Antibody variants against a bacterial anti-sigma factor antagonist

The surface that this antibody Fv covered on a bacterial anti-sigma factor antagonist comprised two strands near the N terminus, the acidic end of a helix and the adjoining loops. All structures and binding outcomes here were computed, and none was measured.

Target sequence: MAQVNRRTVGDVSIVALTGNITIGVGDVVLRGAVQDELNDGSTKILLDLKNVTTIDSSGIGELVSAYTTATNRGAKLKLVNLPPKIHDILAITQLITVFDVYDTEDEAVKSFA

Starting design: VH: QVQLQESGPGLVKPSETLSLTCTVSGFSVSSGKQHWVRQAPGKGLEWLGVISGDGNTYYNTPFTSRLTISVDTSKNQFSLKLSSVTAADTAVYYCARQGRRAFDHWGQGTLVTVSS VL: EIVLTQSPDFQSVTPKEKVTITCRASQSLNDLLHWYQQKPDQSPKLLIKHATTLESGIPSRFSGSGSGTDFTLTINSLEAEDAATYYCQQTVSSQLTFGQGTKLEIK

Predicted complex (target, then binder):
Amino acid sequence: MAQVNRRTVGDVSIVALTGNITIGVGDVVLRGAVQDELNDGSTKILLDLKNVTTIDSSGIGELVSAYTTATNRGAKLKLVNLPPKIHDILAITQLITVFDVYDTEDEAVKSFA
Amino acid sequence: QVQLQESGPGLVKPSETLSLTCTVSGFSVSSGKQHWVRQAPGKGLEWLGVISGDGNTYYNTPFTSRLTISVDTSKNQFSLKLSSVTAADTAVYYCARQGRRAFDHWGQGTLVTVSS
Amino acid sequence: EIVLTQSPDFQSVTPKEKVTITCRASQSLNDLLHWYQQKPDQSPKLLIKHATTLESGIPSRFSGSGSGTDFTLTINSLEAEDAATYYCQQTVSSQLTFGQGTKLEIK
């Protein structure tokens, strides 16, 4: 099961994901959350992955698609608090360099300036 | 400049359908989410429902059987239909734009009276 | 349904005084709580978004505080034009709700 929790820091929209970002449920939740933020006028989106337990190839594909969609709309999408397992999956798939990834929310928020 | 303007009949007979249109300017109705809110005389604000740019809707639970919100992108308008009205549906009806989750722009409101 | 309970329902206030209005939520909202001002015979106007962020064009005497379940709107030095009804609103749930309103009148 995947859930979304939203908040803001300044003009940065923080989207916290919890649970499994996997085919059929979690990937759809991720897609909807990012599209909602973009349609709501957010141009600075921070995905907080601290509570993500697993991600499959569909979830990874959706992360890439969300990043590309945000960029095409003139927005920035960044990642924070990657659990070691998620970090390793992105590293093994050579996608870690595609995303802007931060260890702390404070660093991530400052990076949008 | 972002503007929203409600229009429609100010008087509706009981059991008939209340129909209103919101004309927007300064932004595309297909962008983001737009809302209907009403306020009975002397009462508070009551959220009715939302339509997103792709035509998807979500309604306040008590209204799900009577409420239809629709969009006409060619006219830059979205509309409200509330069927089977009673005197309890007498209210000022507002349309509003959602921006950064809040309702950052509102129409001026239009009073609809349900009376024989 | 998330219930928002405002306090007080009504307050008669003197110009230049500090006024506080509270909004209590039945469950956590994080910062997705917004404040609106509605003057007589006018549409609502956004004052504060995301609990604490002042909307552009709103006087600095207005401020918002709180997170989670307890929120406060403060008017630091009340002016006569601030006589209005104030509403809080949550946008956490797909079922959006408003508080019942707080009416401020000038003595």

Numbering is sequential along each chain. Antibody residues are marked VH or VL, and unmarked residues are the target's. Each candidate was made from the current lead, initially the starting design, and compared with it.

VL N30T replaced a CDR-L1 asparagine that hydrogen-bonded to N5 and the backbone of R6. With this mutation introduced, predicted binding was looser. No reliable placement on the target emerged, perhaps because threonine was too short to replace the amide's bonds.

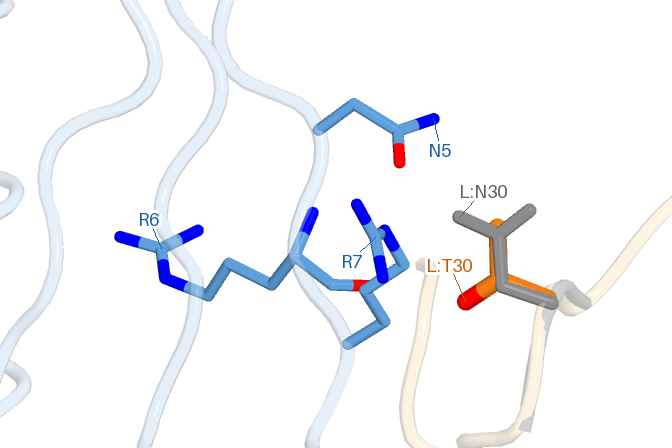
VL N30T overlaid on the lead's pose, with the old side chain gray, the new one orange and target residues N5, R6 and R7 blue. The close-ups each come from a single predicted structure, whose polar contacts are dashed; a bond that most other predictions lack is treated as absent in the text.

VL L32G removed a CDR-L1 side chain that grazed R6. Under this mutation, computed affinity went down, and the binding position was uncertain. So faint a contact explained little, though glycine may have loosened the loop.

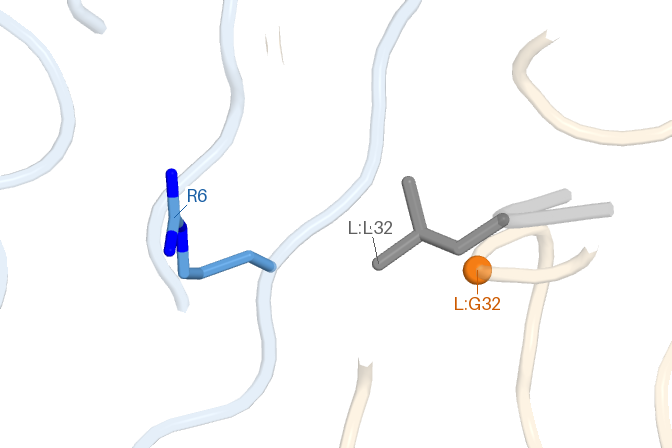
VL L32G beside target residue R6.

VH R100N changed a CDR-H3 arginine that hydrogen-bonded to S13 and S42 and, through its backbone, to D40. This variant was predicted to bind worse and had no dependable pose. Asparagine probably lacked arginine's reach.

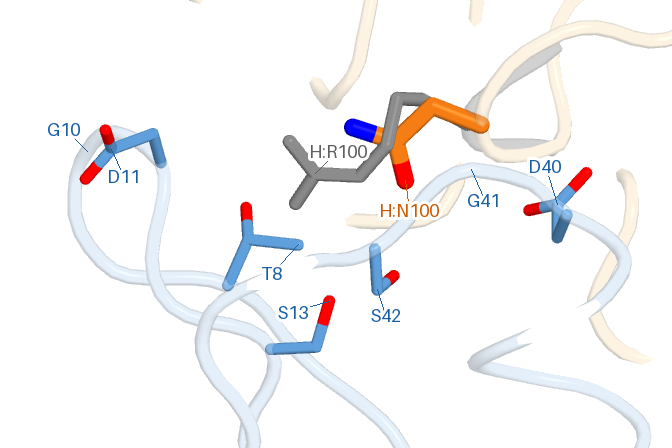
VH R100N on the lead's pose, near S13, D40 and S42.

VL H50M exchanged a CDR-L2 histidine that lay against T8 and hydrogen-bonded to it. Introducing methionine loosened modelled binding. Its contacts could not be assigned, but a flexible nonpolar chain was plausibly a poor substitute for a polar ring beside threonine.

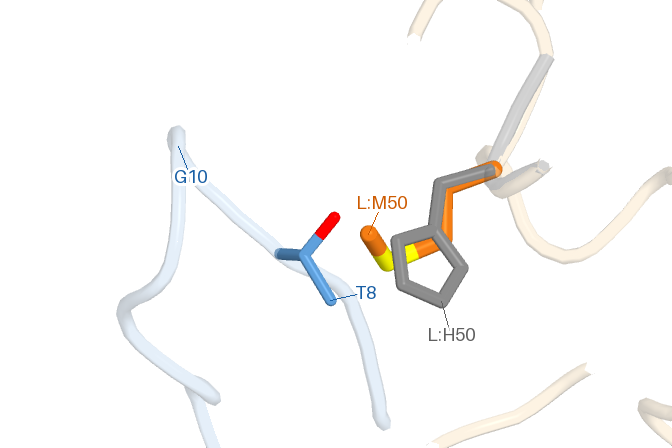
VL H50M on the lead's pose, near T8 and G10.

VH R100L put leucine in place of the arginine bonded to S13, S42 and D40. Expected affinity fell, and no clear pose emerged. Leucine's side chain cannot form hydrogen bonds, a likely handicap at this polar site.

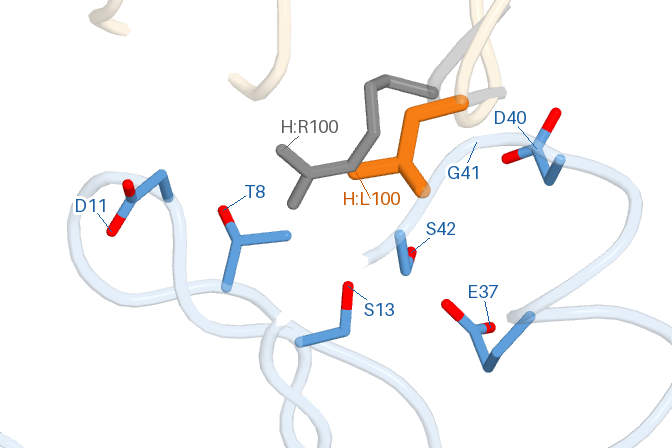
VH R100L on the lead's pose, near S13, D40 and S42.

VL L32E placed an acid where leucine had brushed R6. The variant was computed to bind worse, with no trustworthy geometry to show a salt bridge. Together with the glycine result, this suggested that leucine's nonpolar bulk helped to support CDR-L1.

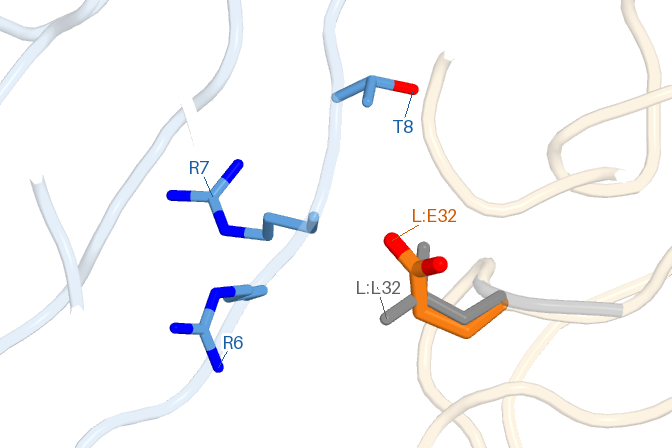
VL L32E on the lead's pose, near R6, R7 and T8.

VH K33L replaced a CDR-H1 lysine in marginal contact with D36. With leucine there, predicted binding weakened and the complex was poorly defined. A positive charge near the acidic helix may have helped even without close contact.

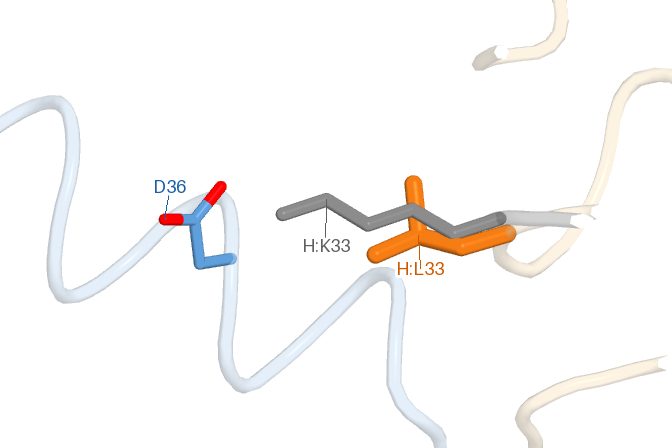
VH K33L on the lead's pose, near D36.

VL V92Y enlarged a CDR-L3 valine that had no lasting target contact. Under this mutation, modelled affinity went up, and the candidate became the current lead. The tyrosine hydrogen-bonded to N5, apparently crossing a gap that valine could not. VL N30 also gained packing against R7, and VL D31 against T8.

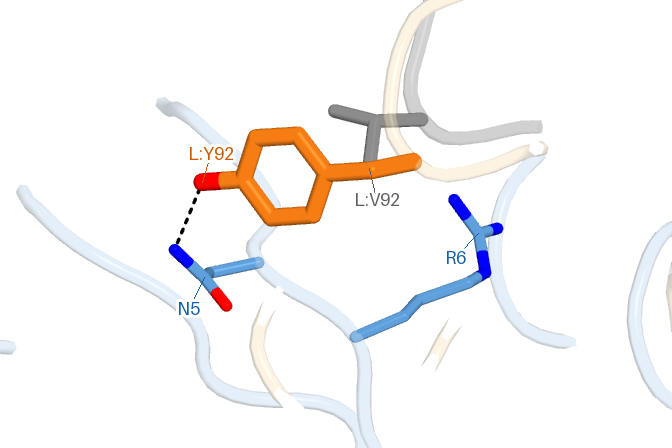
VL V92Y beside N5 and R6.

VH R101E reversed the charge of a CDR-H3 arginine that formed salt bridges with E37 and D40, bonded to D40 through its backbone and rested against the similarly charged R6. This variant was predicted to bind worse and could not be placed reliably. Repulsion from the helix acids probably outweighed any attraction to R6.

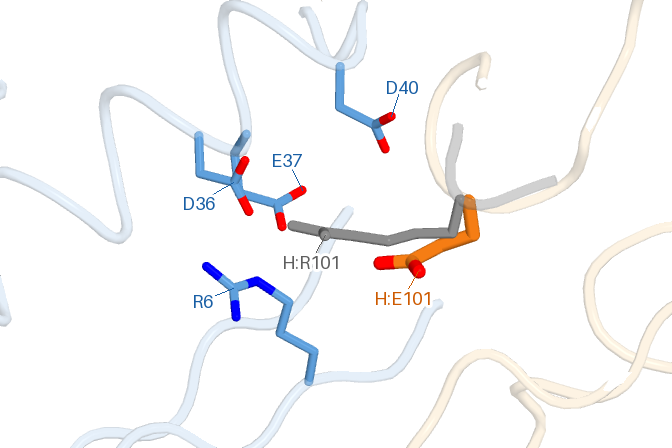
VH R101E on the lead's pose, near R6, D36, E37 and D40.

VH S52D added a charge at a CDR-H2 serine with no consistent target contact. Introducing it tightened computed binding, and it joined VL Y92 in the current lead. The aspartate made no consistent contact either, so the contacts left the gain unexplained.

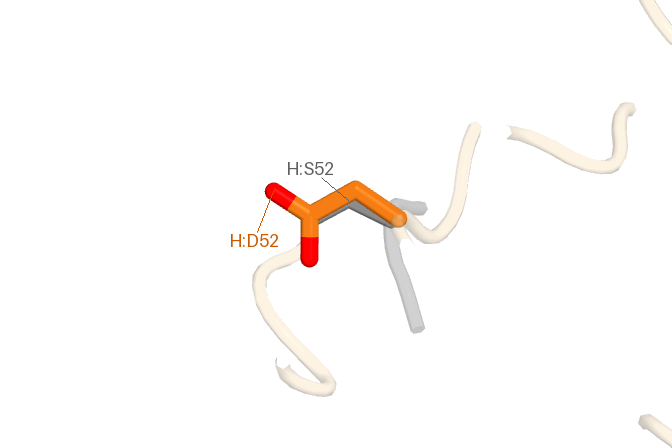
VH S52D, with no target residue close enough to draw.

VH R100H replaced an arginine that now lay against D11 and hydrogen-bonded to its backbone, as well as to S13 and D40. Predicted affinity dropped sharply, leaving no credible pose. Histidine, shorter and mostly neutral, presumably could not span these partners.

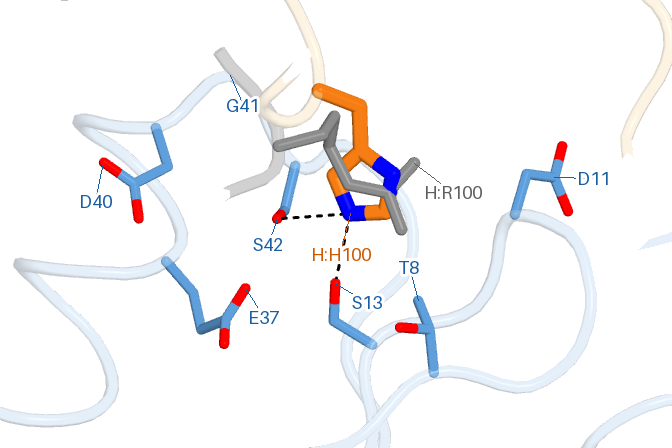
VH R100H among D11, S13, D40 and S42.

VH R101N substituted a neutral amide for the arginine, whose salt bridges by then included D36 alongside E37 and D40. The variant was modelled to bind far worse, and its placement was unresolved. As with glutamate, losing the positive charge facing three acids was the likely cause.

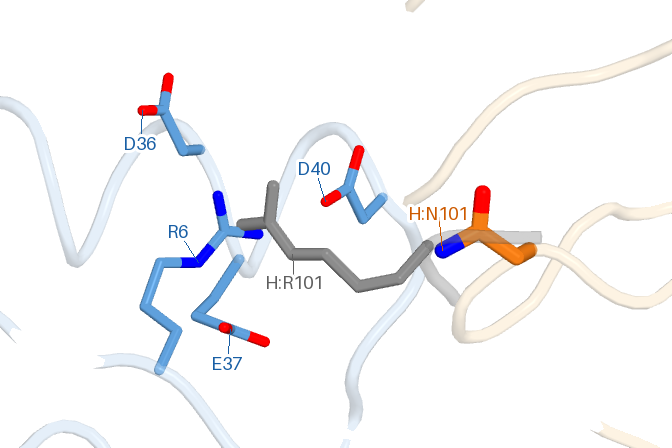
VH R101N among R6, D36, E37 and D40.

VH R100Q put a fairly long, polar side chain where arginine contacted D11, S13 and D40. With glutamine introduced, expected binding was much looser and the pose uncertain. All four replacements pointed to a need for arginine's combination of length, charge and hydrogen-bond donors.

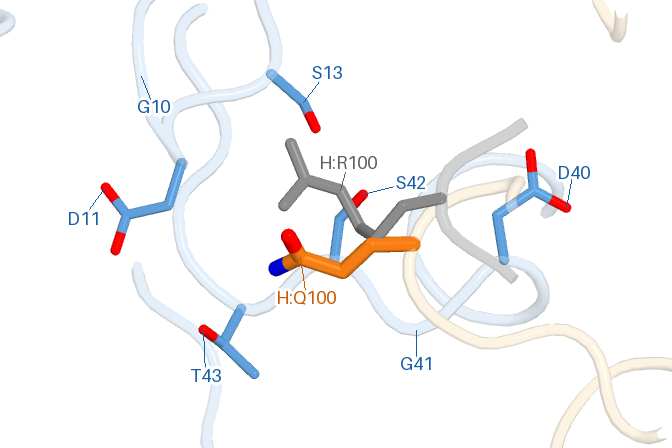
VH R100Q among G10, D11, S13 and D40.

VH G99M added a side chain to a CDR-H3 glycine that only skimmed D40. Computed affinity rose greatly, and this candidate became the current lead. Methionine packed against G41, VH D54 gained a hydrogen bond to N39, and VH R100 traded its bond to the backbone of D11 for bonds to those of G10 and V12. The methionine probably filled space over G41, which has no side chain, and may have steadied CDR-H3.

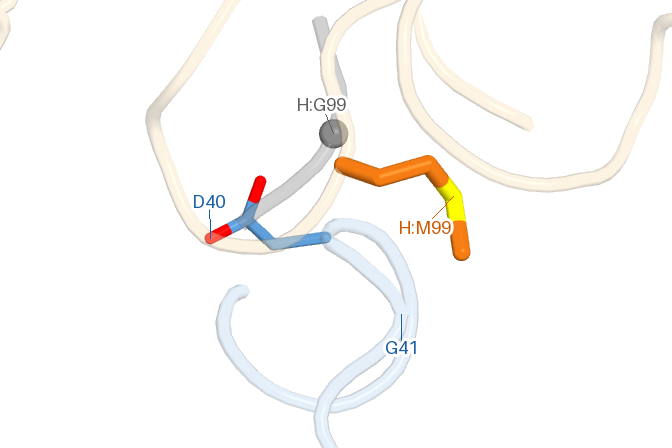
VH G99M beside D40 and G41.

VH G32Y put a ring on a CDR-H1 glycine that shared a backbone-to-backbone hydrogen bond with N39. This variant was predicted to bind worse. Tyrosine packed against G41 and VH R101 against R6, but the backbone bond disappeared, as did the bonds from VH D54 to N39 and VH R100 to V12. The added bulk seemingly displaced neighbouring contacts.

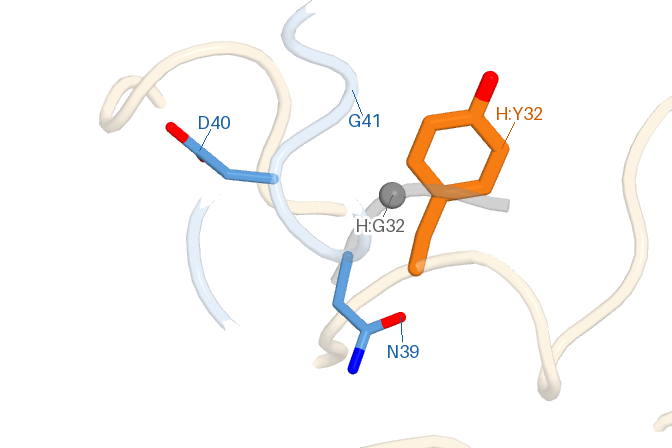
VH G32Y beside N39, D40 and G41.

VL Y92H swapped the tyrosine bonded to N5 for a smaller polar ring. With histidine introduced, modelled binding held about steady, and the current lead was kept. Histidine only grazed N5, suggesting that tyrosine's advantage over valine did not rest on the hydrogen bond alone.

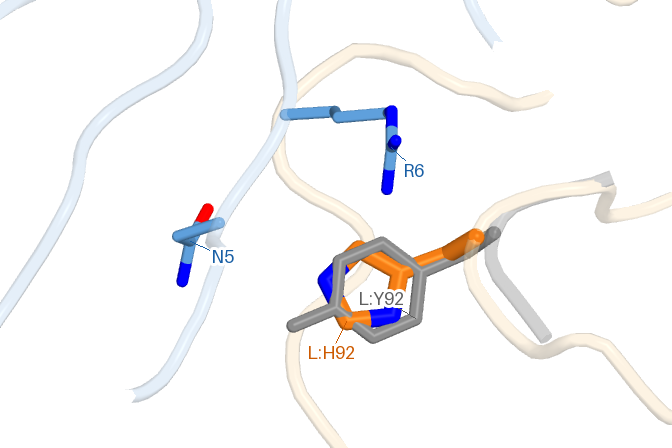
VL Y92H beside N5 and R6.

The best design overall was VL V92Y + VH S52D + VH G99M, predicted to bind far better than the start through a confidently modelled interface. In that complex VH K33 formed a salt bridge with D36, VH D52 lay against N39, and VL H50 packed against T8 without its earlier hydrogen bond.

Final design: VH: QVQLQESGPGLVKPSETLSLTCTVSGFSVSSGKQHWVRQAPGKGLEWLGVIDGDGNTYYNTPFTSRLTISVDTSKNQFSLKLSSVTAADTAVYYCARQMRRAFDHWGQGTLVTVSS VL: EIVLTQSPDFQSVTPKEKVTITCRASQSLNDLLHWYQQKPDQSPKLLIKHATTLESGIPSRFSGSGSGTDFTLTINSLEAEDAATYYCQQTYSSQLTFGQGTKLEIK

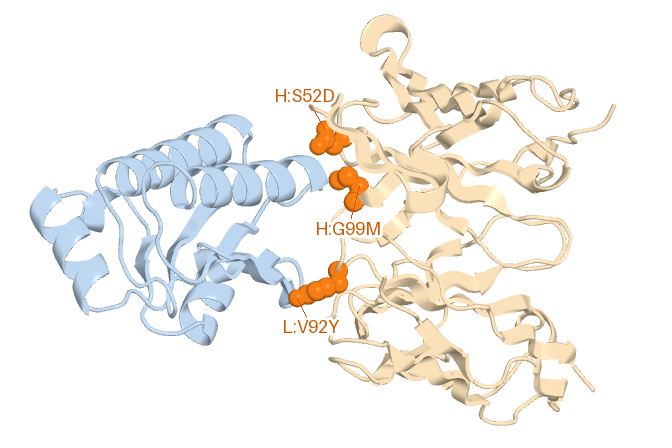
The final complex, with the target pale blue, the binder pale orange and side chains that differ from the start as orange spheres.

Against this target, the predictions favored two CDR-H3 arginines: VH R100 to hydrogen-bond along G10 to S13, and VH R101 to pair with D36, E37 and D40, supported by a positive VH K33. They also favored methionine at VH 99 over G41, aspartate at VH 52, and glycine at VH 32 with its backbone bonded to N39. Along N5 to T8, they preferred an amide at VL 30, leucine at VL 32, histidine at VL 50 and a polar ring, tyrosine or histidine, at VL 92. The changes they argued against were replacing either arginine, removing positive charge near the acidic helix, giving up the VL side chains lining the strand, and crowding N39 with a bulky residue at VH 32.